The surface that this nanobody covered on its target, a flagellar and swarming motility protein, was made of strands and their adjoining loops, with aromatic and aliphatic side chains lying among charged ones. Every complex described here was modeled, so the structures and the binding outcomes were predictions rather than measurements.

The target sequence was: MFIELTSRSNGRKIKVSKHAIGYMKDVGILEWKQEGLFKRGNWVEDKKDRFTKLNIFGQIVYVNETVEEIEKLIEGD

The starting nanobody was: QVQLQESGGGLVQAGGSLRLSCAASGSTSGIDSMDWDRQAPGKQRELVATIYAGDGTRYADSVKGRFTISRDNAKNTVYLQMNSLKPEDTAVYYCNARAFVTEDVVARYWGQGTQVTVSS

A model of the two together, with the target as the first chain:
Amino acid sequence: MFIELTSRSNGRKIKVSKHAIGYMKDVGILEWKQEGLFKRGNWVEDKKDRFTKLNIFGQIVYVNETVEEIEKLIEGD
Amino acid sequence: QVQLQESGGGLVQAGGSLRLSCAASGSTSGIDSMDWDRQAPGKQRELVATIYAGDGTRYADSVKGRFTISRDNAKNTVYLQMNSLKPEDTAVYYCNARAFVTEDVVARYWGQGTQVTVSS
Repeated sequence: MFIELTSRSNGRKIKVSKHAIGYMKDVGILEWKQEGLFKRGNWVEDKKDRFTKLNIFGQIVYVNETVEEIEKLIEGD
Repeated sequence: QVQLQESGGGLVQAGGSLRLSCAASGSTSGIDSMDWDRQAPGKQRELVATIYAGDGTRYADSVKGRFTISRDNAKNTVYLQMNSLKPEDTAVYYCNARAFVTEDVVARYWGQGTQVTVSS
């Protein structure tokens, strides 16, 4: 059974067998937040701008869909 | 670390064209994607266009068909070709890049911005 995902690097649709996914993980995006003139800052996670790292037969593939979206596709009919 | 420098902004009449450039330097090999955002005075910053490492692109609806994002990898530079400009395109345009820190984490870096002013 195949699900359709969107390759992050080129925006093209790919069909992935759900049985070929070894694991999936969120990729978090950090923003640098610096306040004040003399610039002590820190990295803060942007919780709304996430994508997914997949392992497919030992190869890393990044897709635009979130882990939650992929889980829904896997569970759907 | 990634440093970004925008250029190419200016004053142009409605219907005209500009090309913005964003030169990336530093640790550029891990760049996942680069965006152009814009912010007009008193408004929230909005995404204009994105280009991904494999040349996939996305555009805001307000600029589709008029703006084109592109990249020259030899120069580590991303361009925004802006055609059919309208007064409502007036804003500071910001380049930003997302670059991998680890396989699981990306950091976003911003340029300082370039002003685009479209007169009617």

Residues were numbered sequentially along each chain, without an antibody numbering scheme. At the outset, the binder's CDR1 and CDR2 met the target loop carrying Arg8 and Ser9. CDR3 made backbone hydrogen bonds with the target strand from Gly28 to Leu30, and its side chains reached the target's Trp43, Phe51 and Tyr62. Each round began from the current lead and was compared with it.

The first round put threonine in place of Tyr52, in the binder's CDR2, and the variant was predicted to bind more weakly. The tyrosine ring had rested against the target's Arg8 and Ser9, which the short threonine hardly reached. The binder's Asp55 also lost its backbone hydrogen bond to Ser9, suggesting that the ring helped seat CDR2.

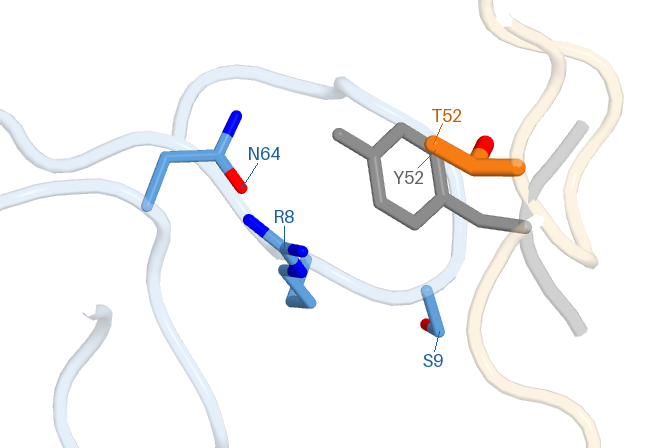
Threonine in place of Tyr52, with the old side chain gray, the new one orange and the target's Arg8, Ser9 and Asn64 blue. Dashes in these pictures mark polar contacts in a single prediction; the text follows the consensus of the predictions, so the two can differ.

Next came serine in place of Gly54, also in CDR2, and predicted binding weakened. The serine kept glycine's backbone hydrogen bond to the target's Ser9 and added some packing there, but neighboring Asp55 lost its own bond to Ser9. Glycine allows backbone angles that other residues resist, and this turn may have needed that freedom.

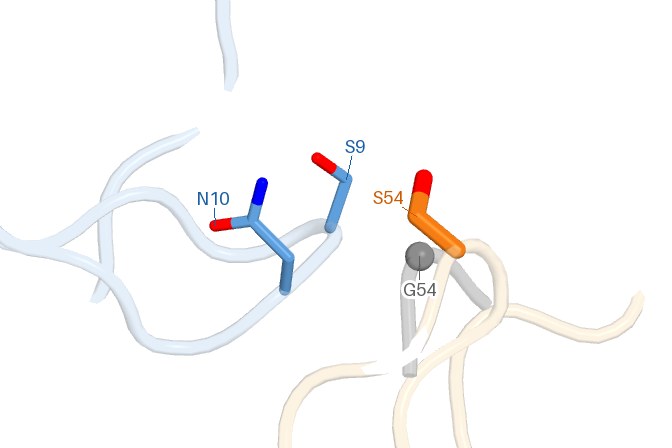
Serine in place of Gly54, beside the target's Ser9 and Asn10.

With serine in place of Asp32, in CDR1, the nanobody was predicted to bind more weakly. The aspartate had packed against the target's Arg8 and formed a salt bridge with it, whereas the neutral serine only grazed it. Losing that charge pair was the likeliest cause, although the binder's Asp55 and Trp110 each lost a hydrogen bond too.

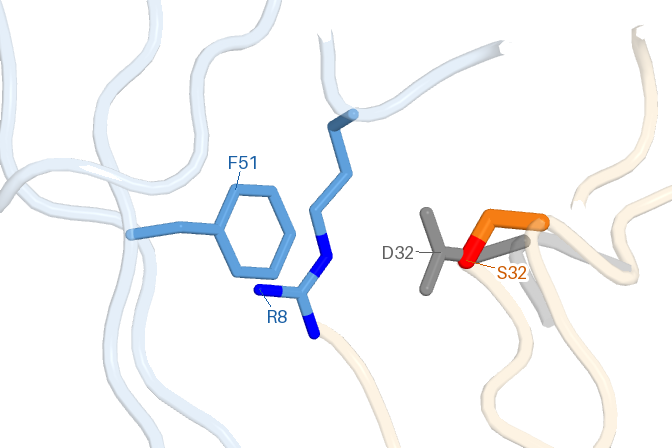
Serine in place of Asp32, with the target's Arg8 and Phe51.

Round four tried isoleucine in place of Asp104, in CDR3, and the prediction was far weaker binding. The aspartate had formed salt bridges with the target's Lys25 and Lys53, plus a backbone hydrogen bond with Gly28. The variant could not be placed reliably, so its contacts were unknown, but a hydrocarbon side chain had no charge to offer two lysines.

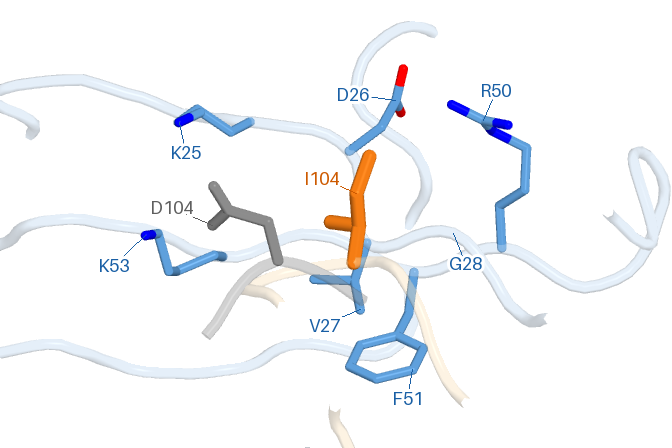
Isoleucine in place of Asp104, laid onto the earlier pose near the target's Lys25, Gly28 and Lys53.

Lysine in place of Arg98, in CDR3, gave a design predicted to bind more tightly, and it became the current lead. Both side chains packed against the target's Ile29 and brought a positive charge close to its Arg8. The contacts therefore did not explain the gain, though the slimmer lysine may have fitted more comfortably beside a like charge.

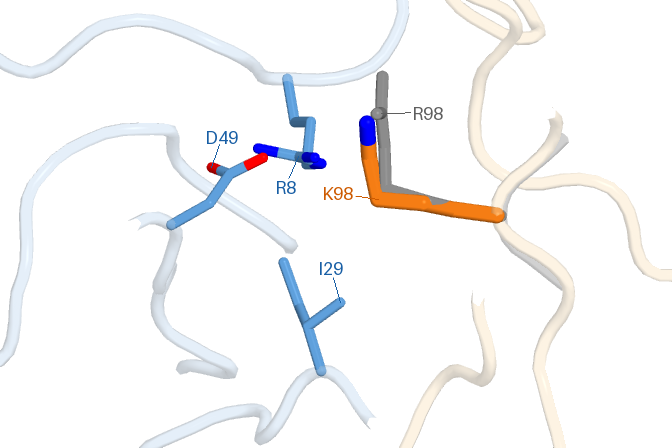
Lysine in place of Arg98, with the target's Arg8, Ile29 and Asp49.

Round six put isoleucine in place of Tyr52, and the modeled binding was much weaker. Isoleucine merely brushed the target's Arg8 and Ser9, and the binder's Asp55 and Gly56 both lost their backbone bonds to Ser9. Taken with the threonine result, this suggested that a branched side chain, polar or not, could not stand in for the ring.

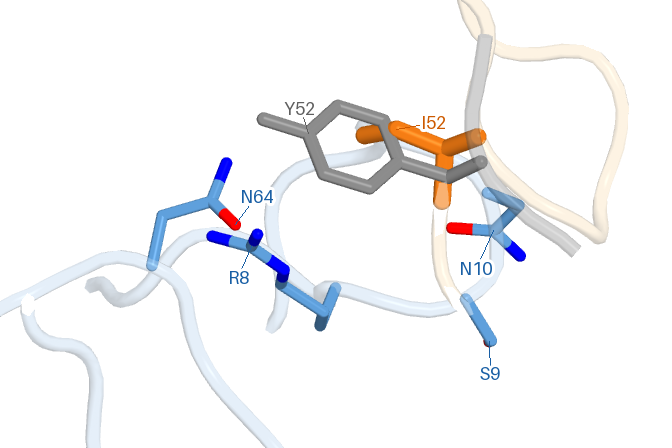
Isoleucine in place of Tyr52, facing the target's Arg8, Ser9 and Asn10.

Then came leucine in place of Phe100, in CDR3, which was predicted to bind far more weakly. Phenylalanine had packed against the target's Phe51 and Tyr62, while leucine kept only a faint touch on Tyr62. CDR2 changed its contacts too, losing two backbone bonds to Ser9. Leucine was probably too small to span both target rings.

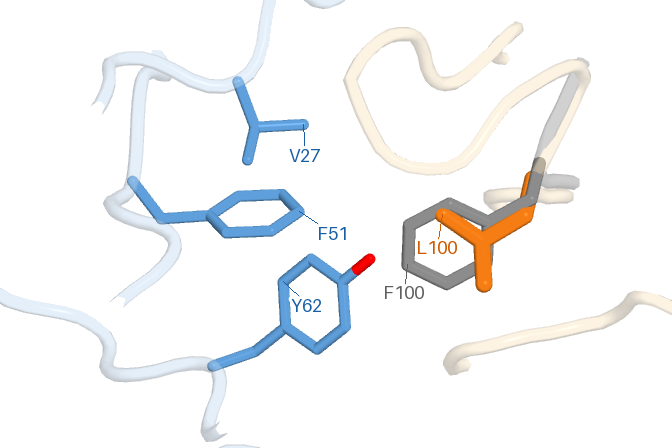
Leucine in place of Phe100, with the target's Val27, Phe51 and Tyr62.

Isoleucine in place of Val105, in CDR3, left predicted binding essentially unchanged, and the current lead kept its valine. Either side chain lay against the target's Leu30, and the extra carbon found no new partner.

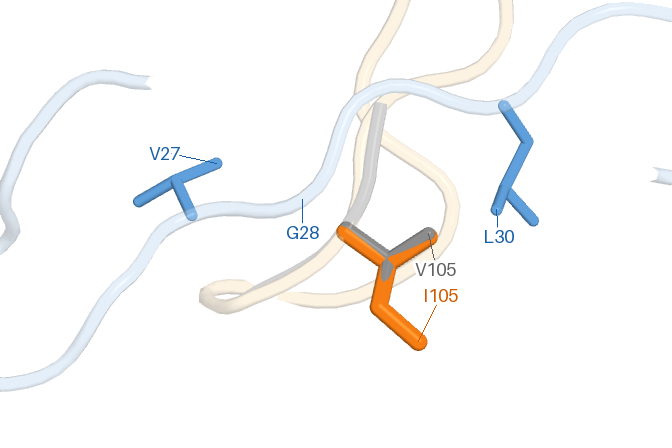
Isoleucine in place of Val105, near the target's Gly28 and Leu30.

In round nine, proline in place of Arg108, in CDR3, brought a steep drop in predicted binding. The arginine had formed salt bridges with the target's Glu31, Asp46 and Asp49, and its backbone had hydrogen-bonded with Leu30. Proline, with neither a charge nor an amide hydrogen, lost all of these. It packed against the target's Leu30 and Trp43, and the binder shifted position. Either missing feature could have mattered.

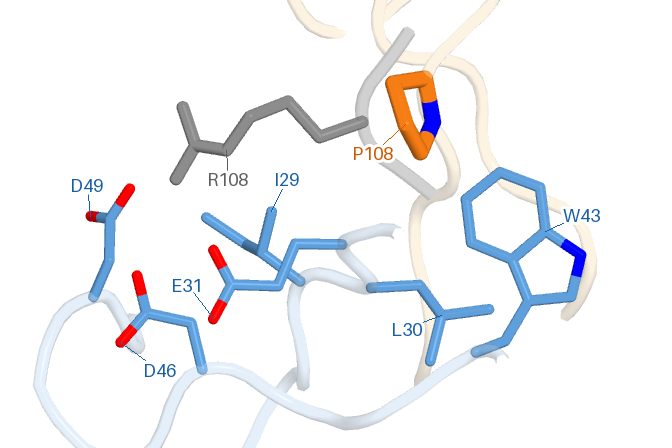
Proline in place of Arg108, with the target's Leu30, Glu31, Asp46 and Asp49.

Round ten combined tryptophan in place of Asp32 and valine in place of Ser33, in CDR1, with isoleucine in place of Ala107 and valine in place of Tyr109, in CDR3. This variant was predicted to bind much more weakly. Trp32 still packed against the target's Arg8 and Phe51 but could form no salt bridge, and Val33 made no lasting contact. Ile107 stayed on the target's Trp43, while Val109 lost the tyrosine's contact with that ring. Backbone bonds to the target's Ser9 and Gly28 disappeared as well. No single mutation could be blamed, though the missing salt bridge echoed round three.

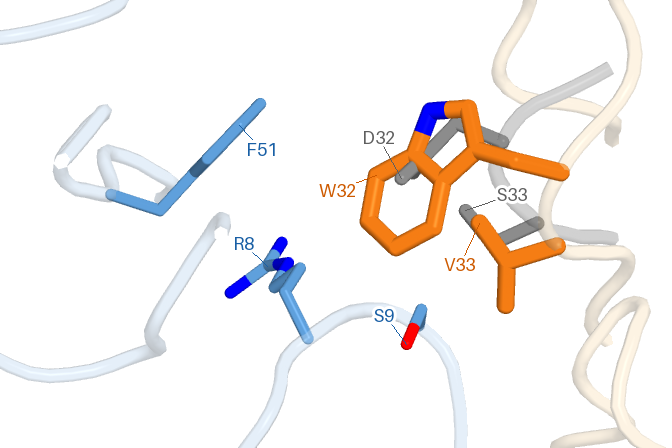
Tryptophan in place of Asp32 and valine in place of Ser33, near the target's Arg8, Ser9 and Phe51.

With tryptophan in place of Val105, the nanobody was predicted to bind more tightly, and this became the current lead. Valine had packed only against the target's Leu30, but the broad indole reached Gly28 and Glu45 too. That added coverage, which isoleucine had not supplied, apparently outweighed the loss of the bond between the binder's Gly56 and the target's Ser9.

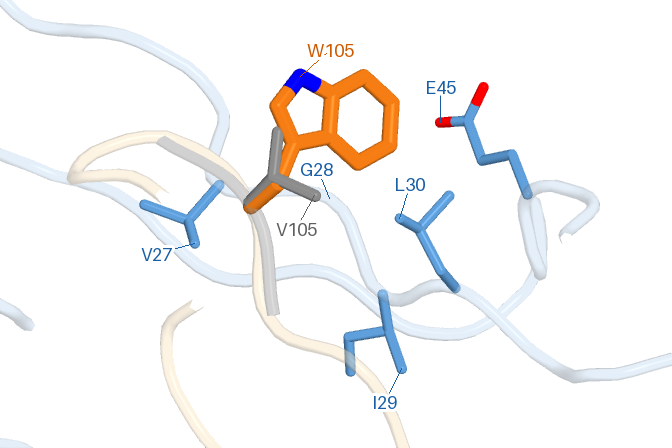
Tryptophan in place of Val105, with the target's Gly28, Leu30 and Glu45.

Round twelve brought serine in place of Ala53 and lysine in place of Arg58, in CDR2, with glutamine in place of Glu103 and alanine in place of Val106, in CDR3. Predicted binding tightened, and all four were carried forward. The side chains at 53 and 58 had little or no target contact, before or after. Gln103 gave up a salt bridge with the target's Lys53 but kept the hydrogen bond with Tyr62. Ala106 gave up packing against the target's Ile29 and Phe51 but kept its backbone bonds with Gly28 and Leu30. The binder's Gly56 regained its bond to Ser9, yet the contacts gave no clear reason for the improvement, and no one mutation could be credited.

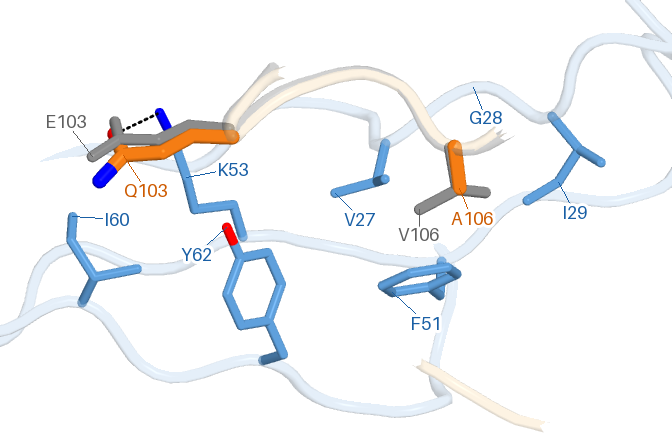
Alanine in place of Val106 and glutamine in place of Glu103, with the target's Ile29, Phe51, Lys53 and Tyr62.

Proline in place of Ala107 was predicted to weaken binding severely. The alanine had rested on the target's Trp43, and the variant yielded no dependable pose. Position 107 lay between two residues whose backbones bonded with the target's Leu30, so proline's rigid ring may have distorted that pairing.

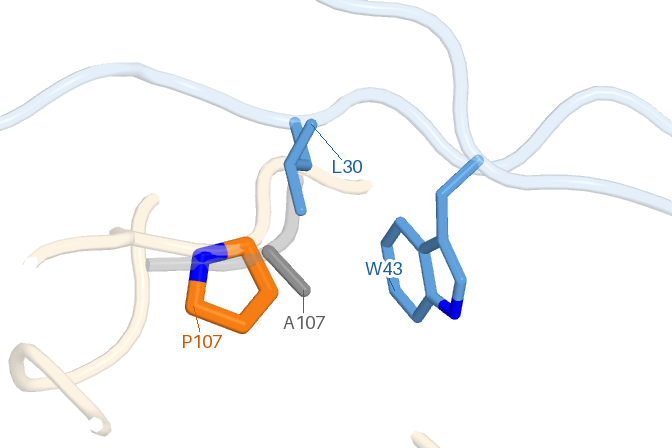
Proline in place of Ala107, beside the target's Leu30 and Trp43.

Round fourteen tried histidine in place of Tyr52, tyrosine in place of Asp55, glutamine in place of Gly56 and tryptophan in place of Phe100. Weaker binding was predicted. His52 kept the packing on the target's Arg8 and Ser9, Gln56 added contacts with its Asn10 and Gly11, and Trp100 reached Val27 as well as Phe51 and Tyr62. However, Tyr55 lost the backbone bond to Ser9, and the binder's Asp32 came off Phe51. The extra packing seemingly did not compensate, though the individual effects could not be separated.

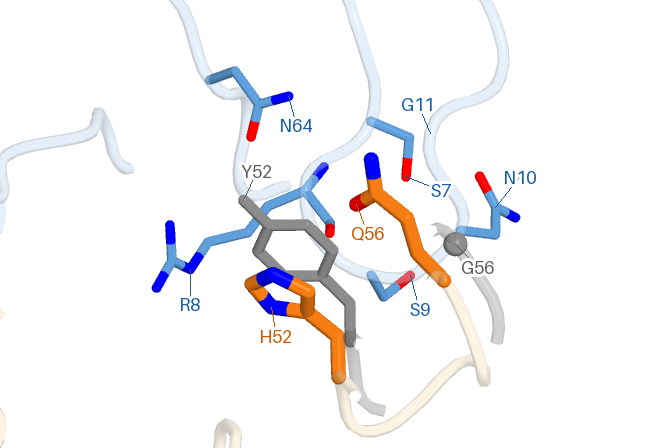
Glutamine in place of Gly56 and histidine in place of Tyr52, along the target's Arg8, Ser9, Asn10 and Gly11.

The next round combined valine in place of Ser53, glycine in place of Phe100, and glutamate in place of both Asp104 and Ala106. The result was predicted to bind far more weakly. No trustworthy pose emerged, so explanations were tentative. Glycine removed the ring that had met the target's Phe51 and Tyr62, Glu104 lengthened the side chain paired with its two lysines, and Glu106 put a charge where valine had touched hydrophobic residues.

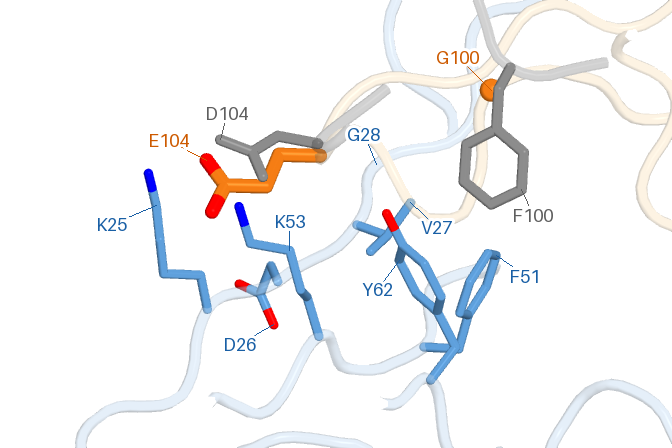
Glutamate in place of Asp104 and glycine in place of Phe100, laid onto the earlier pose near the target's Lys25, Phe51, Lys53 and Tyr62.

Round sixteen tested leucine in place of Phe100 on the current lead, and it was predicted to bind more weakly. This time leucine packed against the target's Tyr62, but it still missed Phe51, and the binder's Asp55 and Gly56 again lost their bonds to Ser9. In two backgrounds, then, leucine seemed unable to do the ring's job.

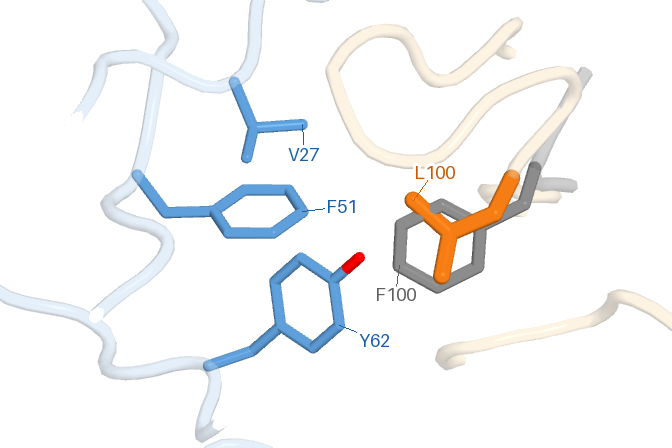
Leucine in place of Phe100, near the target's Val27, Phe51 and Tyr62.

The best design overall came from round twelve and carried Ser53, Lys58, Lys98, Gln103, Trp105 and Ala106. It had a confidently modeled interface and was predicted to bind far more tightly than the starting nanobody.

Its sequence was: QVQLQESGGGLVQAGGSLRLSCAASGSTSGIDSMDWDRQAPGKQRELVATIYSGDGTKYADSVKGRFTISRDNAKNTVYLQMNSLKPEDTAVYYCNAKAFVTQDWAARYWGQGTQVTVSS

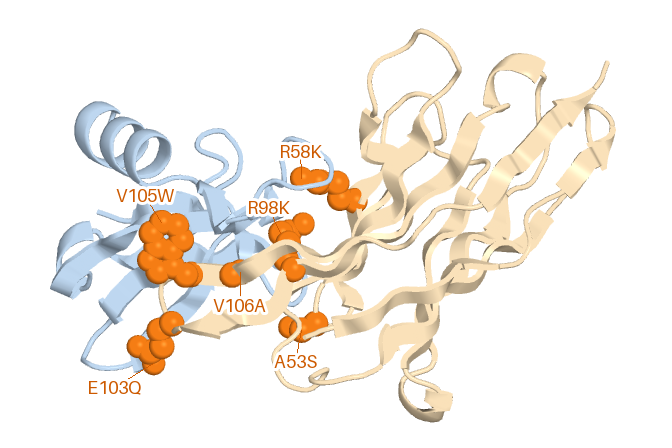
The whole final complex, with the target pale blue, the binder pale orange and the side chains that differed from the start as orange spheres.

Taken together, the predictions favored a binder whose CDR3 backbone paired with the target's Gly28 and Leu30, with complementary charges around it: Asp104 for the target's Lys25 and Lys53, Arg108 for its acidic cluster, and Asp32 for its Arg8. They favored aromatic side chains on the binder at 52, against the Arg8 loop, at 100, across Phe51 and Tyr62, and at 105, over Leu30. Lysine was preferred to arginine at 98, while the salt bridge at 103 and the side-chain packing at 106 appeared dispensable. The changes to avoid were proline at 107 or 108, smaller non-aromatic residues at 52 or 100, loss of the charge at 32, 104 or 108, and added bulk in the CDR2 turn that bonded with the target's Ser9.